Mutating a nanobody against CheD

The starting design is a 119-residue nanobody that finds no well-defined seat on its target, the chemoreceptor glutamine deamidase CheD from Bacillus velezensis. Every structure and binding outcome here is computed rather than measured.

Target sequence: MSRAEAAVVKVGIADVQVARYPDKIRTSGLGSCVGLVLYDKDKQTAGLVHVMLPDSGLSKTAELNRAKYADTAVKMTIDMLLKAGCRKFALKAKLAGGAEMFKFKMTNDLMKIGPRNVAAIKEQLSLYNIPVISEDTGGSSGRTIEFEPKSCMLHIRTVKQGETTI

Starting nanobody: DVQLVESGGGLVQAGGSLRLSCAASGFTSDFSITYWGRQAPGKGREWVSGIIVDWNSTAYASSVKGRFTISRDNAKNTLYLQMNNLKPEDTALYYCAKETLTPGSEEYWGQGTQVTVSS

The predicted pose of the binder on its target:
């Protein structure tokens, strides 16, 4: 039986998806949002979540989108990877985004969402004992990222700096 | 196409009030972080007020706290800035901004609405 062509799994804003080799997984529009990749190298499987906000605790809606918030998205992604056959002790992380996109002085720390997203994700990763292998966070440029489960490389494109790989 | 359109500016005497509106259209997702900024003639851009819709949390620059109130009408997809007790130093071009969630996009800006406060 011939194998289907490799696909790029696209992850929308406040969404999470899982991909396995030979597929790749991509998200765009990372301003203050953070793209978090969790992966198991030996299973050649990764989850990518596009996190928008650091904290779900102020949301009062009964139908909470757990992928939207750092404090719920990390566990949600872990659970999806475990269901996909990944091993918790083997999970590793790479992340990108968390920029400060506004082109003027921000005088209120509450509104510095980019850095707060990065900090909140790292706090959750620490809670679950998942090491951060590489990151490209902060700055002032929007990013598009794509992860390859076989190589475990995260490709990052920005308008100003072209492409980098981590 | 994506647009942010400010309105409600004008000429007002010191101590007066104005209500600015920012109507958003063409977006495929909710606003998550929206704010008002201003730019006085010959000066740099200054952040004025912001709102994080999910948290119903508001924040203000110290120069306007207690006088300005930011709010949002989700049904109309419209951001407001109520400006009370206006001072001559509030004279500026006021604009709204939203962090875009469109792939590869930058921050979206309106063209602005002029507020002129006479002494």
């Amino acid at each position: 039986m011939s194998r289907a062509e490799a696909a790029v799994v696209k992850v929308g804003i406040a969404d999470v998806q899982v991909a396995r080799y030979p597929d790749k997984i991509r998200t765009s529009g990372l301003g203050s949002c953070v793209g978090l990749v969790l992966y198991d190298k030996d299973k050649q499987t990764a989850g990518l979540v596009h996190v928008m906000l650091p904290d779900s605790g102020l949301s009062k809606t009964a139908e909470l989108n757990r992928a939207k918030y750092a404090d719920t998205a990390v566990k949600m992604t872990i659970d999806m990877l475990l269901k996909a056959g990944c091993r918790k002790f083997a999970l590793k992380a790479k992340l990108a985004g968390g920029a400060e996109m506004f082109k003027f002085k921000m005088t209120n720390d509450l509104m510095k969402i980019g850095p707060r997203n990065v900090a909140a994700i790292k706090e959750q990763l620490s809670l679950y004992n998942i090491p951060v292998i590489s990151e490209d966070t902060g700055g002032s440029s929007g990013r598009t990222i794509e992860f390859e489960p076989k190589s475990c490389m995260l490709h990052i494109r920005t308008v100003k700096q072209g492409e980098t790989t981590i | 196409d994506v647009q942010l359109v400010e309105s409600g500016g004008g000429l007002v005497q010191a101590g007066g009030s104005l209500r600015l509106s920012c109507a958003a259209s063409g977006f495929t997702s909710d606003f998550s972080i929206t704010y008002w900024g201003r730019q006085a003639p010959g000066k740099g851009r200054e952040w004025v007020s912001g709102i994080i819709v999910d948290w119903n949390s508001t924040a203000y620059a110290s120069s306007v706290k207690g006088r300005f109130t930011i709010s949002r009408d989700n049904a109309k997809n419209t951001l407001y800035l109520q400006m009370n007790n206006l001072k001559p130093e509030d004279t500026a071009l006021y604009y709204c901004a939203k962090e875009t969630l469109t792939p590869g996009s930058e921050e979206y800006w309106g063209q602005g609405t002029q507020v002129t406060v006479s002494s």

Numbering runs sequentially along each chain, without an antibody scheme. Each trial mutates the best nanobody so far, called the parent sequence, and is compared with it.

1. Assuming the binder acquires Ile52Leu + Glu99Leu + Thr100Arg + Pro103Gly, the complex is predicted to be more stable. A defined pose appears, with Leu52 of CDR2 against target Ile113 and Leu99 of CDR3 against target Met101 and Phe102. Binder Gly103 makes a main-chain hydrogen bond with the backbone of target Gly29, while Arg100 only grazes target Met101. Replacing a carboxylate with leucine beside greasy residues makes chemical sense, but no single mutation can take the credit. All four are carried forward.

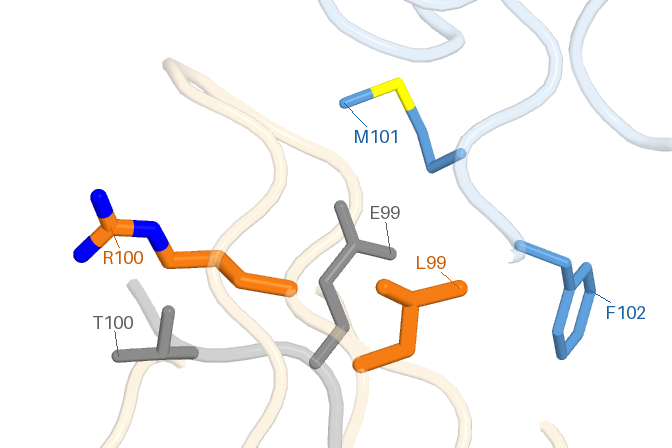
Glu99Leu and Thr100Arg near target Met101 and Phe102, with the old binder laid onto the new pose, old side chains gray, new ones orange and target residues blue. Dashes in these pictures mark polar contacts in a single prediction; the description keeps to bonds found in a majority of the models.

2. Ser105Gly leaves the binder's predicted hold on the target tighter. This CDR3 serine brushes target Met101, Lys103 and Ser140, and glycine stays lightly in touch with the first two. Elsewhere, binder Asp54 loses its salt bridge to target Lys68, and binder Trp55 leaves target Leu53 and Pro54. The contacts do not explain the gain, though glycine may let the loop bend more easily. The mutation is kept.

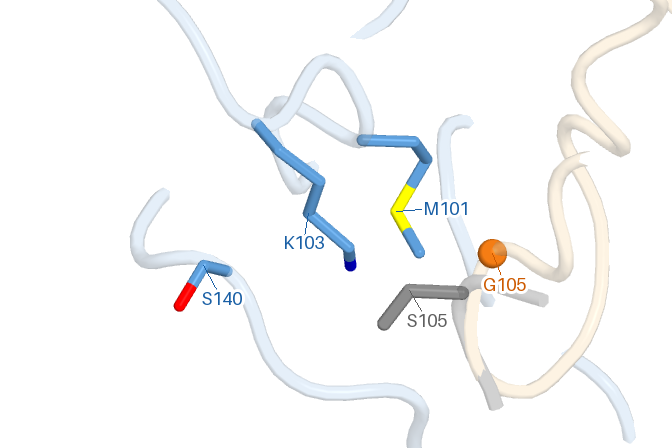
Ser105Gly beside target Met101, Lys103 and Ser140.

3. The Trp55Ala variant seems, in the prediction, to bind more strongly than the parent sequence. By now this CDR2 tryptophan has no consistent partner, whereas alanine settles against target Leu58. A methyl group probably fits where the bulky indole cannot find a place. Ala55 joins the parent sequence.

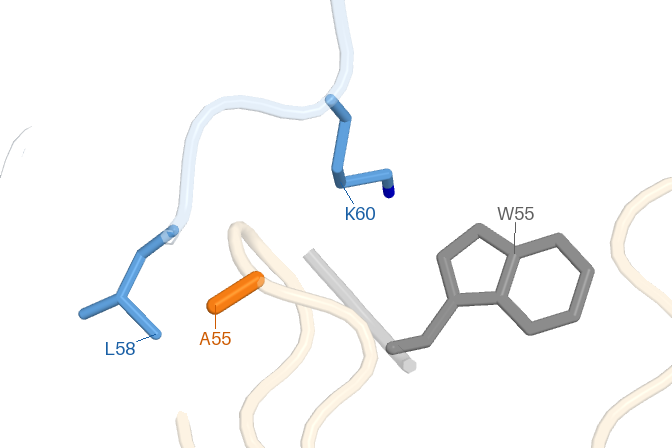
Trp55Ala near target Leu58 and Lys60, with the old binder laid onto the new pose.

4. The Thr102Leu mutation leaves predicted affinity about where it was. Either side chain at this CDR3 position rests on target Ile13, and binder Ala59 picks up a contact with target Leu110. The larger hydrophobic group brings no evident advantage here, so Thr102 stays.

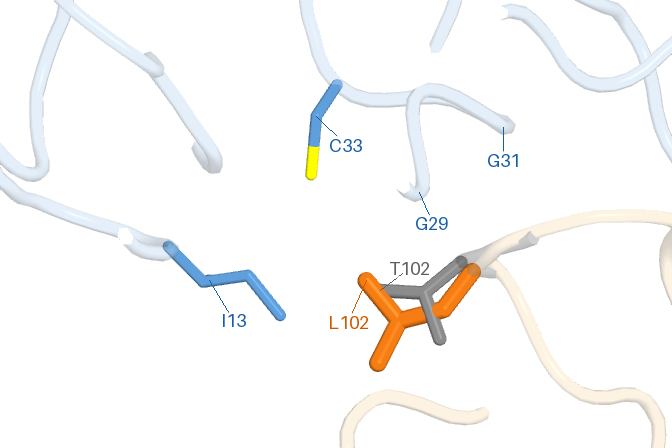
Thr102Leu with target Ile13, Gly29, Gly31 and Cys33.

5. Against the target, Ser57Thr makes for a slightly better binder, as computed. Serine at this CDR2 position only skims target Leu58 and Met111, while threonine packs against target Leu110. Its extra methyl group plausibly suits this hydrophobic helical patch. Thr57 is carried forward.

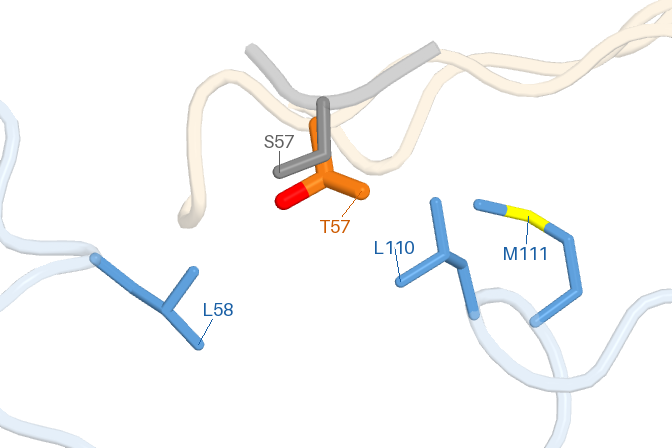
Ser57Thr among target Leu58, Leu110 and Met111.

6. With Ala55Asp, the complex is expected to be about as stable as before. Aspartate keeps alanine's contact with target Leu58, so this spot appears to tolerate a charge. Binder Asp54 and Thr57 gain packing on target Leu53 and Met111, respectively, while binder Tyr35 loses target Phe104. The parent sequence keeps Ala55.

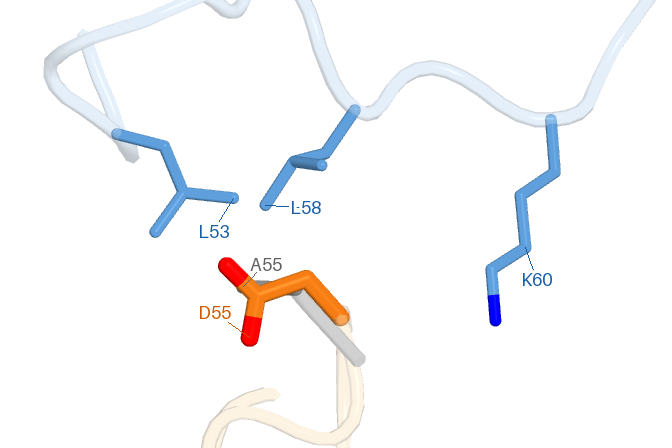
Ala55Asp beside target Leu53, Leu58 and Lys60.

7. Phe31Met leaves the modelled hold on the target far looser. The CDR1 phenylalanine lies against target Cys33, Met52 and Leu53, and methionine keeps the last two but loses Cys33. Both side chains are hydrophobic, so the size of the penalty suggests that the site needs the shape of a flat, rigid ring, which a flexible thioether cannot supply. Phe31 stays.

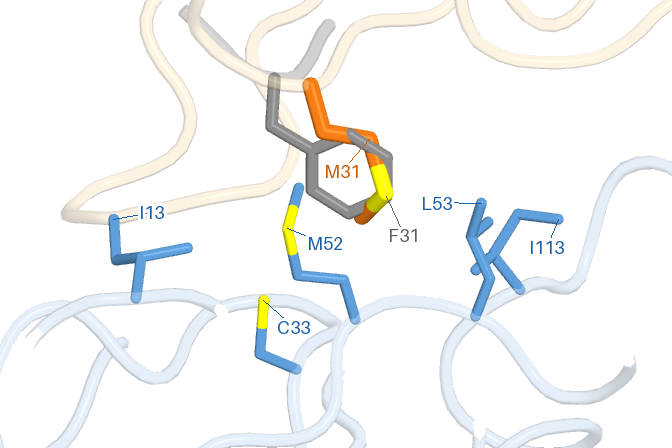
Phe31Met among target Ile13, Cys33, Met52, Leu53 and Ile113.

8. The Val53Trp + Ala55Glu + Gly105Trp variant is predicted to bind far less strongly than the parent sequence. Beforehand, the backbones of binder Val53 and Gly105 hydrogen-bond to target Lys60 and Lys103, respectively, and Ala55 rests on target Leu58. Afterwards the nanobody cannot be placed reliably at all. Two new indoles may crowd the loops, although their effects cannot be separated from each other or from the glutamate's. None is kept.

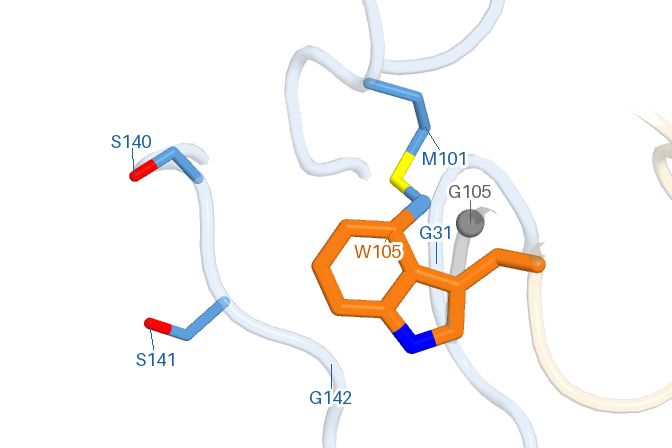
Gly105Trp near target Gly31, Met101 and Ser140 to Gly142, with the old binder laid onto the new pose.

9. The CDR2 mutations Val53Asp + Asp54Glu + Ala55Ser + Thr57Tyr compromise predicted affinity. Binder position 53 loses its backbone hydrogen bond to target Lys60, and Ser55 merely brushes target Leu58 and Lys60. Yet Glu54 packs against target Met52 and forms a salt bridge with Lys68, Tyr57 spreads from target Leu110 onto Leu58 and Met111, and the backbone of binder Tyr60 bonds to target Asn108. With so much gained, the contacts offer no clear reason for the decline. The set is dropped.

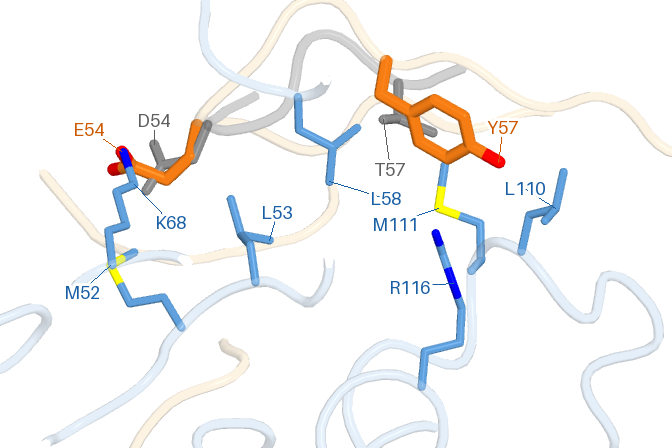
Thr57Tyr and Asp54Glu with target Met52, Leu58, Lys68, Leu110 and Met111.

10. Tyr35Ile + Asn56Val + Leu101Ala + Gly103Asp makes for a far worse binder in the prediction. In CDR1, Ile35 keeps target Phe104 but loses Phe102. In CDR3, Ala101 retains the main-chain bond to target Ser32 without leucine's packing on Ser32, Met101 and Ile113, and Asp103 bonds to the backbone of target Gly29 through its side chain instead of its main chain. Binder residue 56 moves from target Lys60 to Leu58. Binder Ile33 and Arg45 gain contacts, but Phe31 comes off target Cys33, Met52 and Leu53. Lost hydrophobic packing is a likely cause, though no one mutation can be blamed. The parent sequence stands.

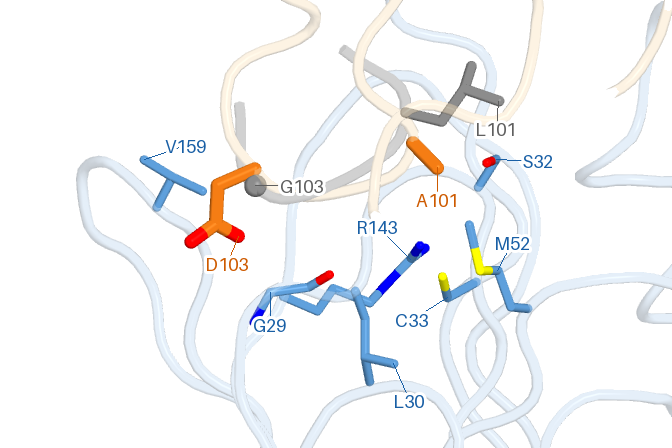
Leu101Ala and Gly103Asp near target Gly29, Leu30, Ser32 and Cys33.

11. Assuming the binder acquires Asn56Gly + Arg100Thr + Gly105Ser, the computed complex is far less stable. Gly56 gives up close packing on target Lys60, and Thr100 loses arginine's light touch on target Met101. Ser105 trades the backbone bond to target Lys103 for packing on target Gly31 and Met101 and a bond to the Ser32 backbone. Contacts shift elsewhere too: binder Phe31 loses target Cys33 and gains Lys68, while binder Leu52 moves from target Ile113 to Leu53. Serine may be nudging the pose, which would agree with trial 2, but it is not isolated here. All three are discarded.

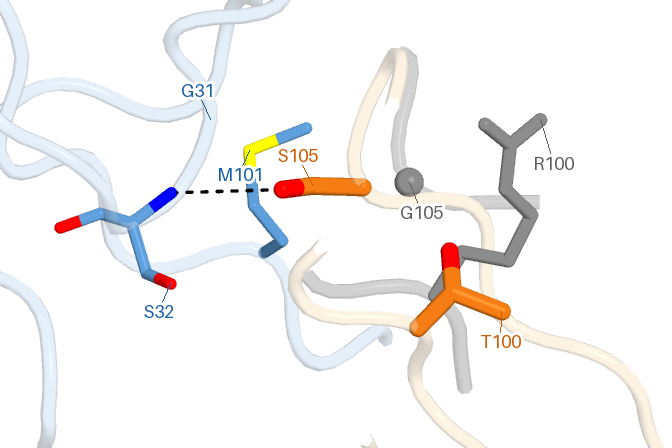
Gly105Ser and Arg100Thr beside target Gly31, Ser32 and Met101.

12. Thr102Leu, now on a parent sequence carrying Thr57, leaves the predicted hold slightly tighter. Leucine lies against target Ile13, as threonine does, and may be a somewhat better match for that aliphatic partner. Since the same mutation is neutral in trial 4, the benefit looks marginal or dependent on the background. Leu102 is kept.

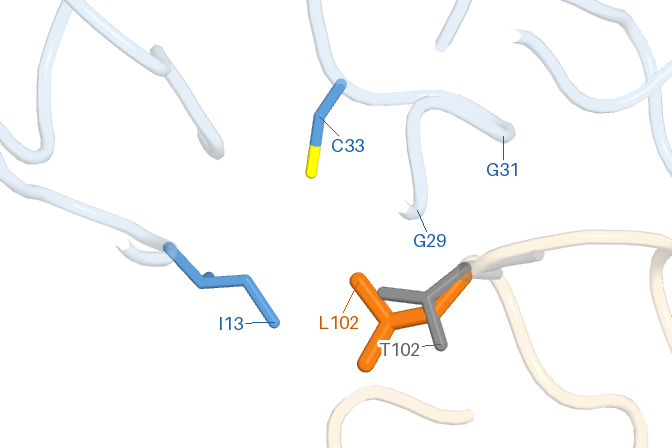
Thr102Leu with target Ile13, Gly29, Gly31 and Cys33.

13. The Leu99Val variant seems, as modelled, to bind less strongly than the parent sequence. Valine still meets target Met101 and Phe102, but being shorter and beta-branched it probably fills the space less well. The surroundings adjust: framework Trp47 leaves target Asn108 and Met111 and gains Phe102, while binder Arg45 and Leu52 pick up target Phe104 and Met111, respectively. Leu99 stays.

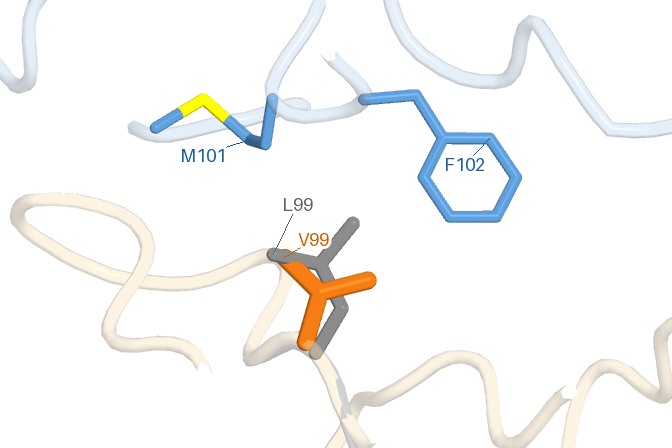
Leu99Val beside target Met101 and Phe102.

14. The Val53Asp mutation spares predicted affinity without improving it. The hydrogen bond to target Lys60 comes from the binder's backbone and survives the swap. Binder Ala59 replaces Thr57 on target Leu110 and binder Arg45 reaches target Phe104, while binder Arg72 comes near the like charge of target Lys60. Aspartate alone is thus unlikely to explain trial 9. It is not carried forward.

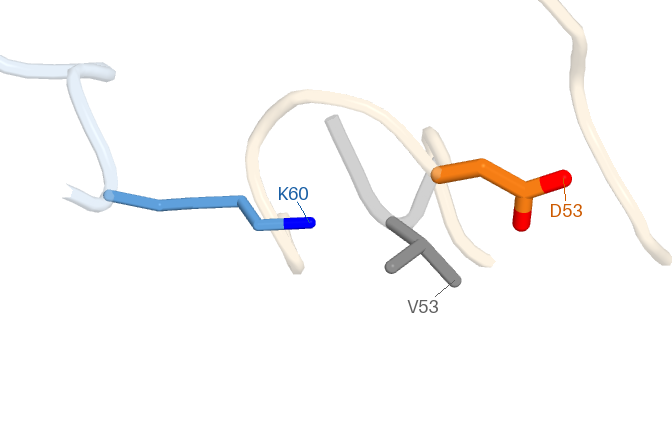
Val53Asp beside target Lys60.

15. Ala55Asp, this time alongside Leu102, makes for an essentially unchanged binder in the prediction. Alanine now touches target Leu53 and Leu58, and aspartate keeps only Leu58. Binder Asp54 takes up target Leu53 and Ala59 gains target Leu110, while binder Val53 loses its bond to target Lys60. These exchanges may simply cancel, and Ala55 remains.

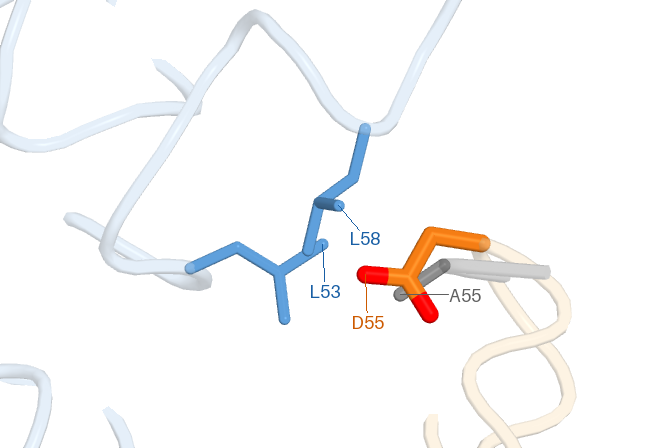
Ala55Asp near target Leu53 and Leu58.

16. With Val53Glu + Asn56Gly + Gly104Asn, the complex is predicted to be slightly more stable. In CDR3, glycine only skirts target Met101, Lys103 and Gly142, whereas the asparagine amide hydrogen-bonds to the Gly142 backbone. In CDR2, positions 53 and 56 fall back from a backbone bond and packing to glancing contact with target Lys60, and Thr57 leaves target Leu110. The new bond may outweigh those losses, but the gain belongs to the set. All three enter the parent sequence.

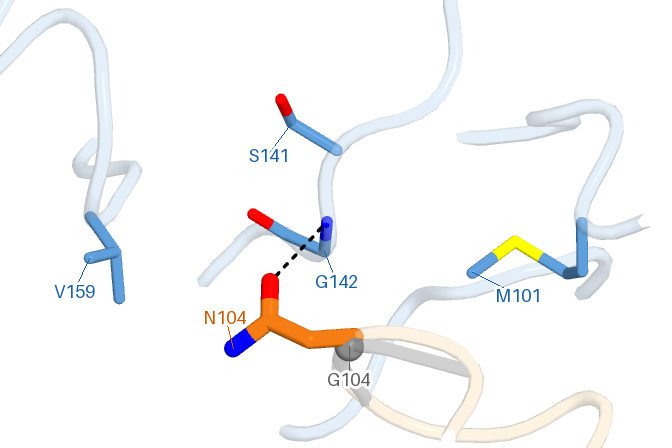
Gly104Asn among target Met101, Ser141, Gly142 and Val159.

17. Thr57Val leaves the computed hold much as it was. Threonine now only brushes target Leu58 and Met111. Swapping its hydroxyl for a methyl restores packing on target Leu110, and binder Leu52 gains target Met111. The added contact brings no clear benefit, so Thr57 stays.

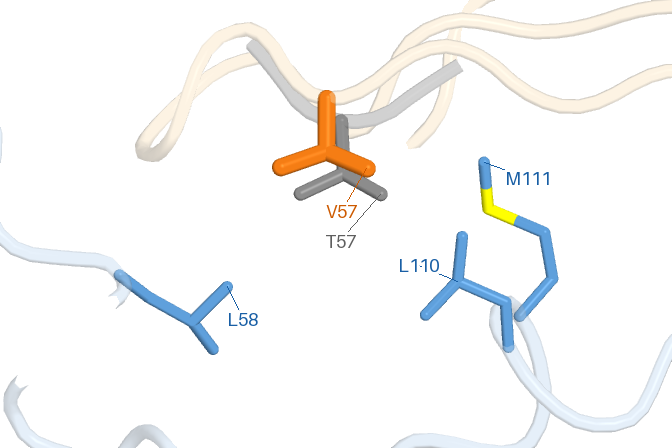
Thr57Val among target Leu58, Leu110 and Met111.

18. The Leu102Gln variant is expected to bind about as strongly as the parent sequence. Glutamine still leans on target Ile13, presumably through its methylene groups, so a fully hydrophobic side chain seems unnecessary. Binder Phe31, Asp54 and Thr57 gain contacts with target Ile13, Met52 and Leu110, respectively. Leu102 is retained.

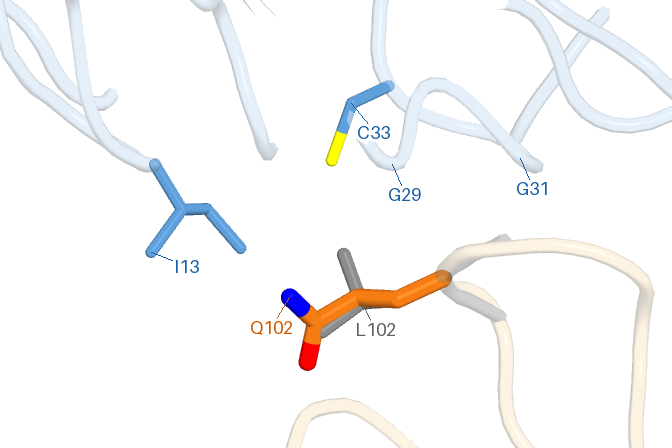
Leu102Gln with target Ile13, Gly29, Gly31 and Cys33.

19. The Thr57Arg mutation has little effect on predicted affinity. Where threonine makes only glancing contact, arginine lies along target Leu58 and hydrogen-bonds to the backbone of target Gly57. Binder Leu52 gains target Met111 and the Glu53 backbone bonds to target Lys60, but binder Leu101 loses target Ile113, which may offset the additions. The parent sequence is unchanged.

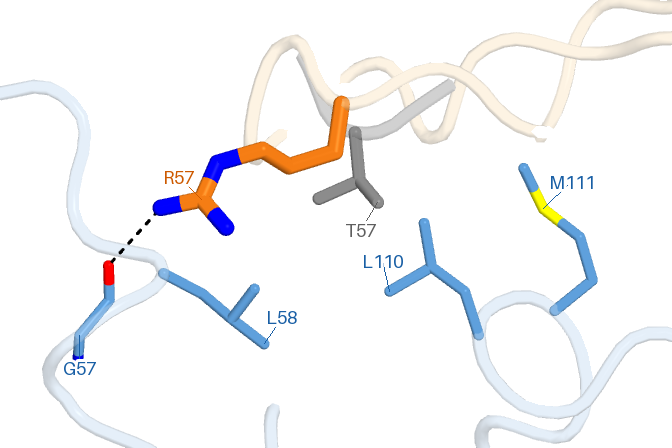
Thr57Arg near target Gly57, Leu58, Leu110 and Met111.

The best design is the one from trial 16, which has a confidently modelled interface and is predicted to bind far better than the start. It carries Ile52Leu + Val53Glu + Trp55Ala + Asn56Gly + Ser57Thr + Glu99Leu + Thr100Arg + Thr102Leu + Pro103Gly + Gly104Asn + Ser105Gly.

Final nanobody: DVQLVESGGGLVQAGGSLRLSCAASGFTSDFSITYWGRQAPGKGREWVSGILEDAGTTAYASSVKGRFTISRDNAKNTLYLQMNNLKPEDTALYYCAKLRLLGNGEEYWGQGTQVTVSS

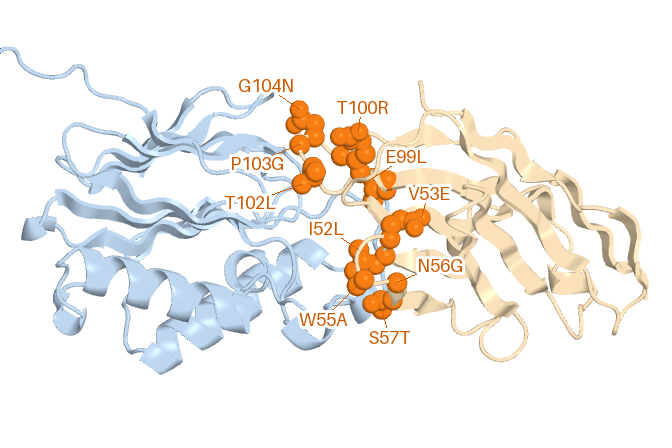
The whole final complex, with the target pale blue, the binder pale orange and side chains that differ from the start as orange spheres.

The predictions favor a binder that covers CheD's hydrophobic residues with well-fitted side chains. Single mutations make the clearest case for an aromatic ring at binder position 31, against target Cys33, Met52 and Leu53, and for leucine at 99, against target Met101 and Phe102. Binder Leu52 and Leu101 cover target Ile113, while binder Ile33, Tyr35, Trp47 and Ala59 together line the target stretch from Phe102 to Met111, though none of these is tested alone.

In CDR3, the favored design bonds to the target's backbone: the main chains of Leu101 and Gly103 pair with target Ser32 and Gly29, and the Asn104 side chain reaches target Gly142. Glycine is preferred at binder position 105, and a compact residue, alanine or aspartate, at 55 beside target Leu58. Binder Asp54 supplies a salt bridge to target Lys68, while binder positions 53, 57 and 102 accept both polar and nonpolar side chains.

The predictions argue against removing the ring at binder position 31, shortening the leucine at 99 or adding a side chain at 105. They also disfavor the combinations that trim Tyr35 and Leu101 or load the loops with tryptophans. Extra contacts around CDR2 are no guarantee of better predicted binding, so preserving the hydrophobic anchors comes first.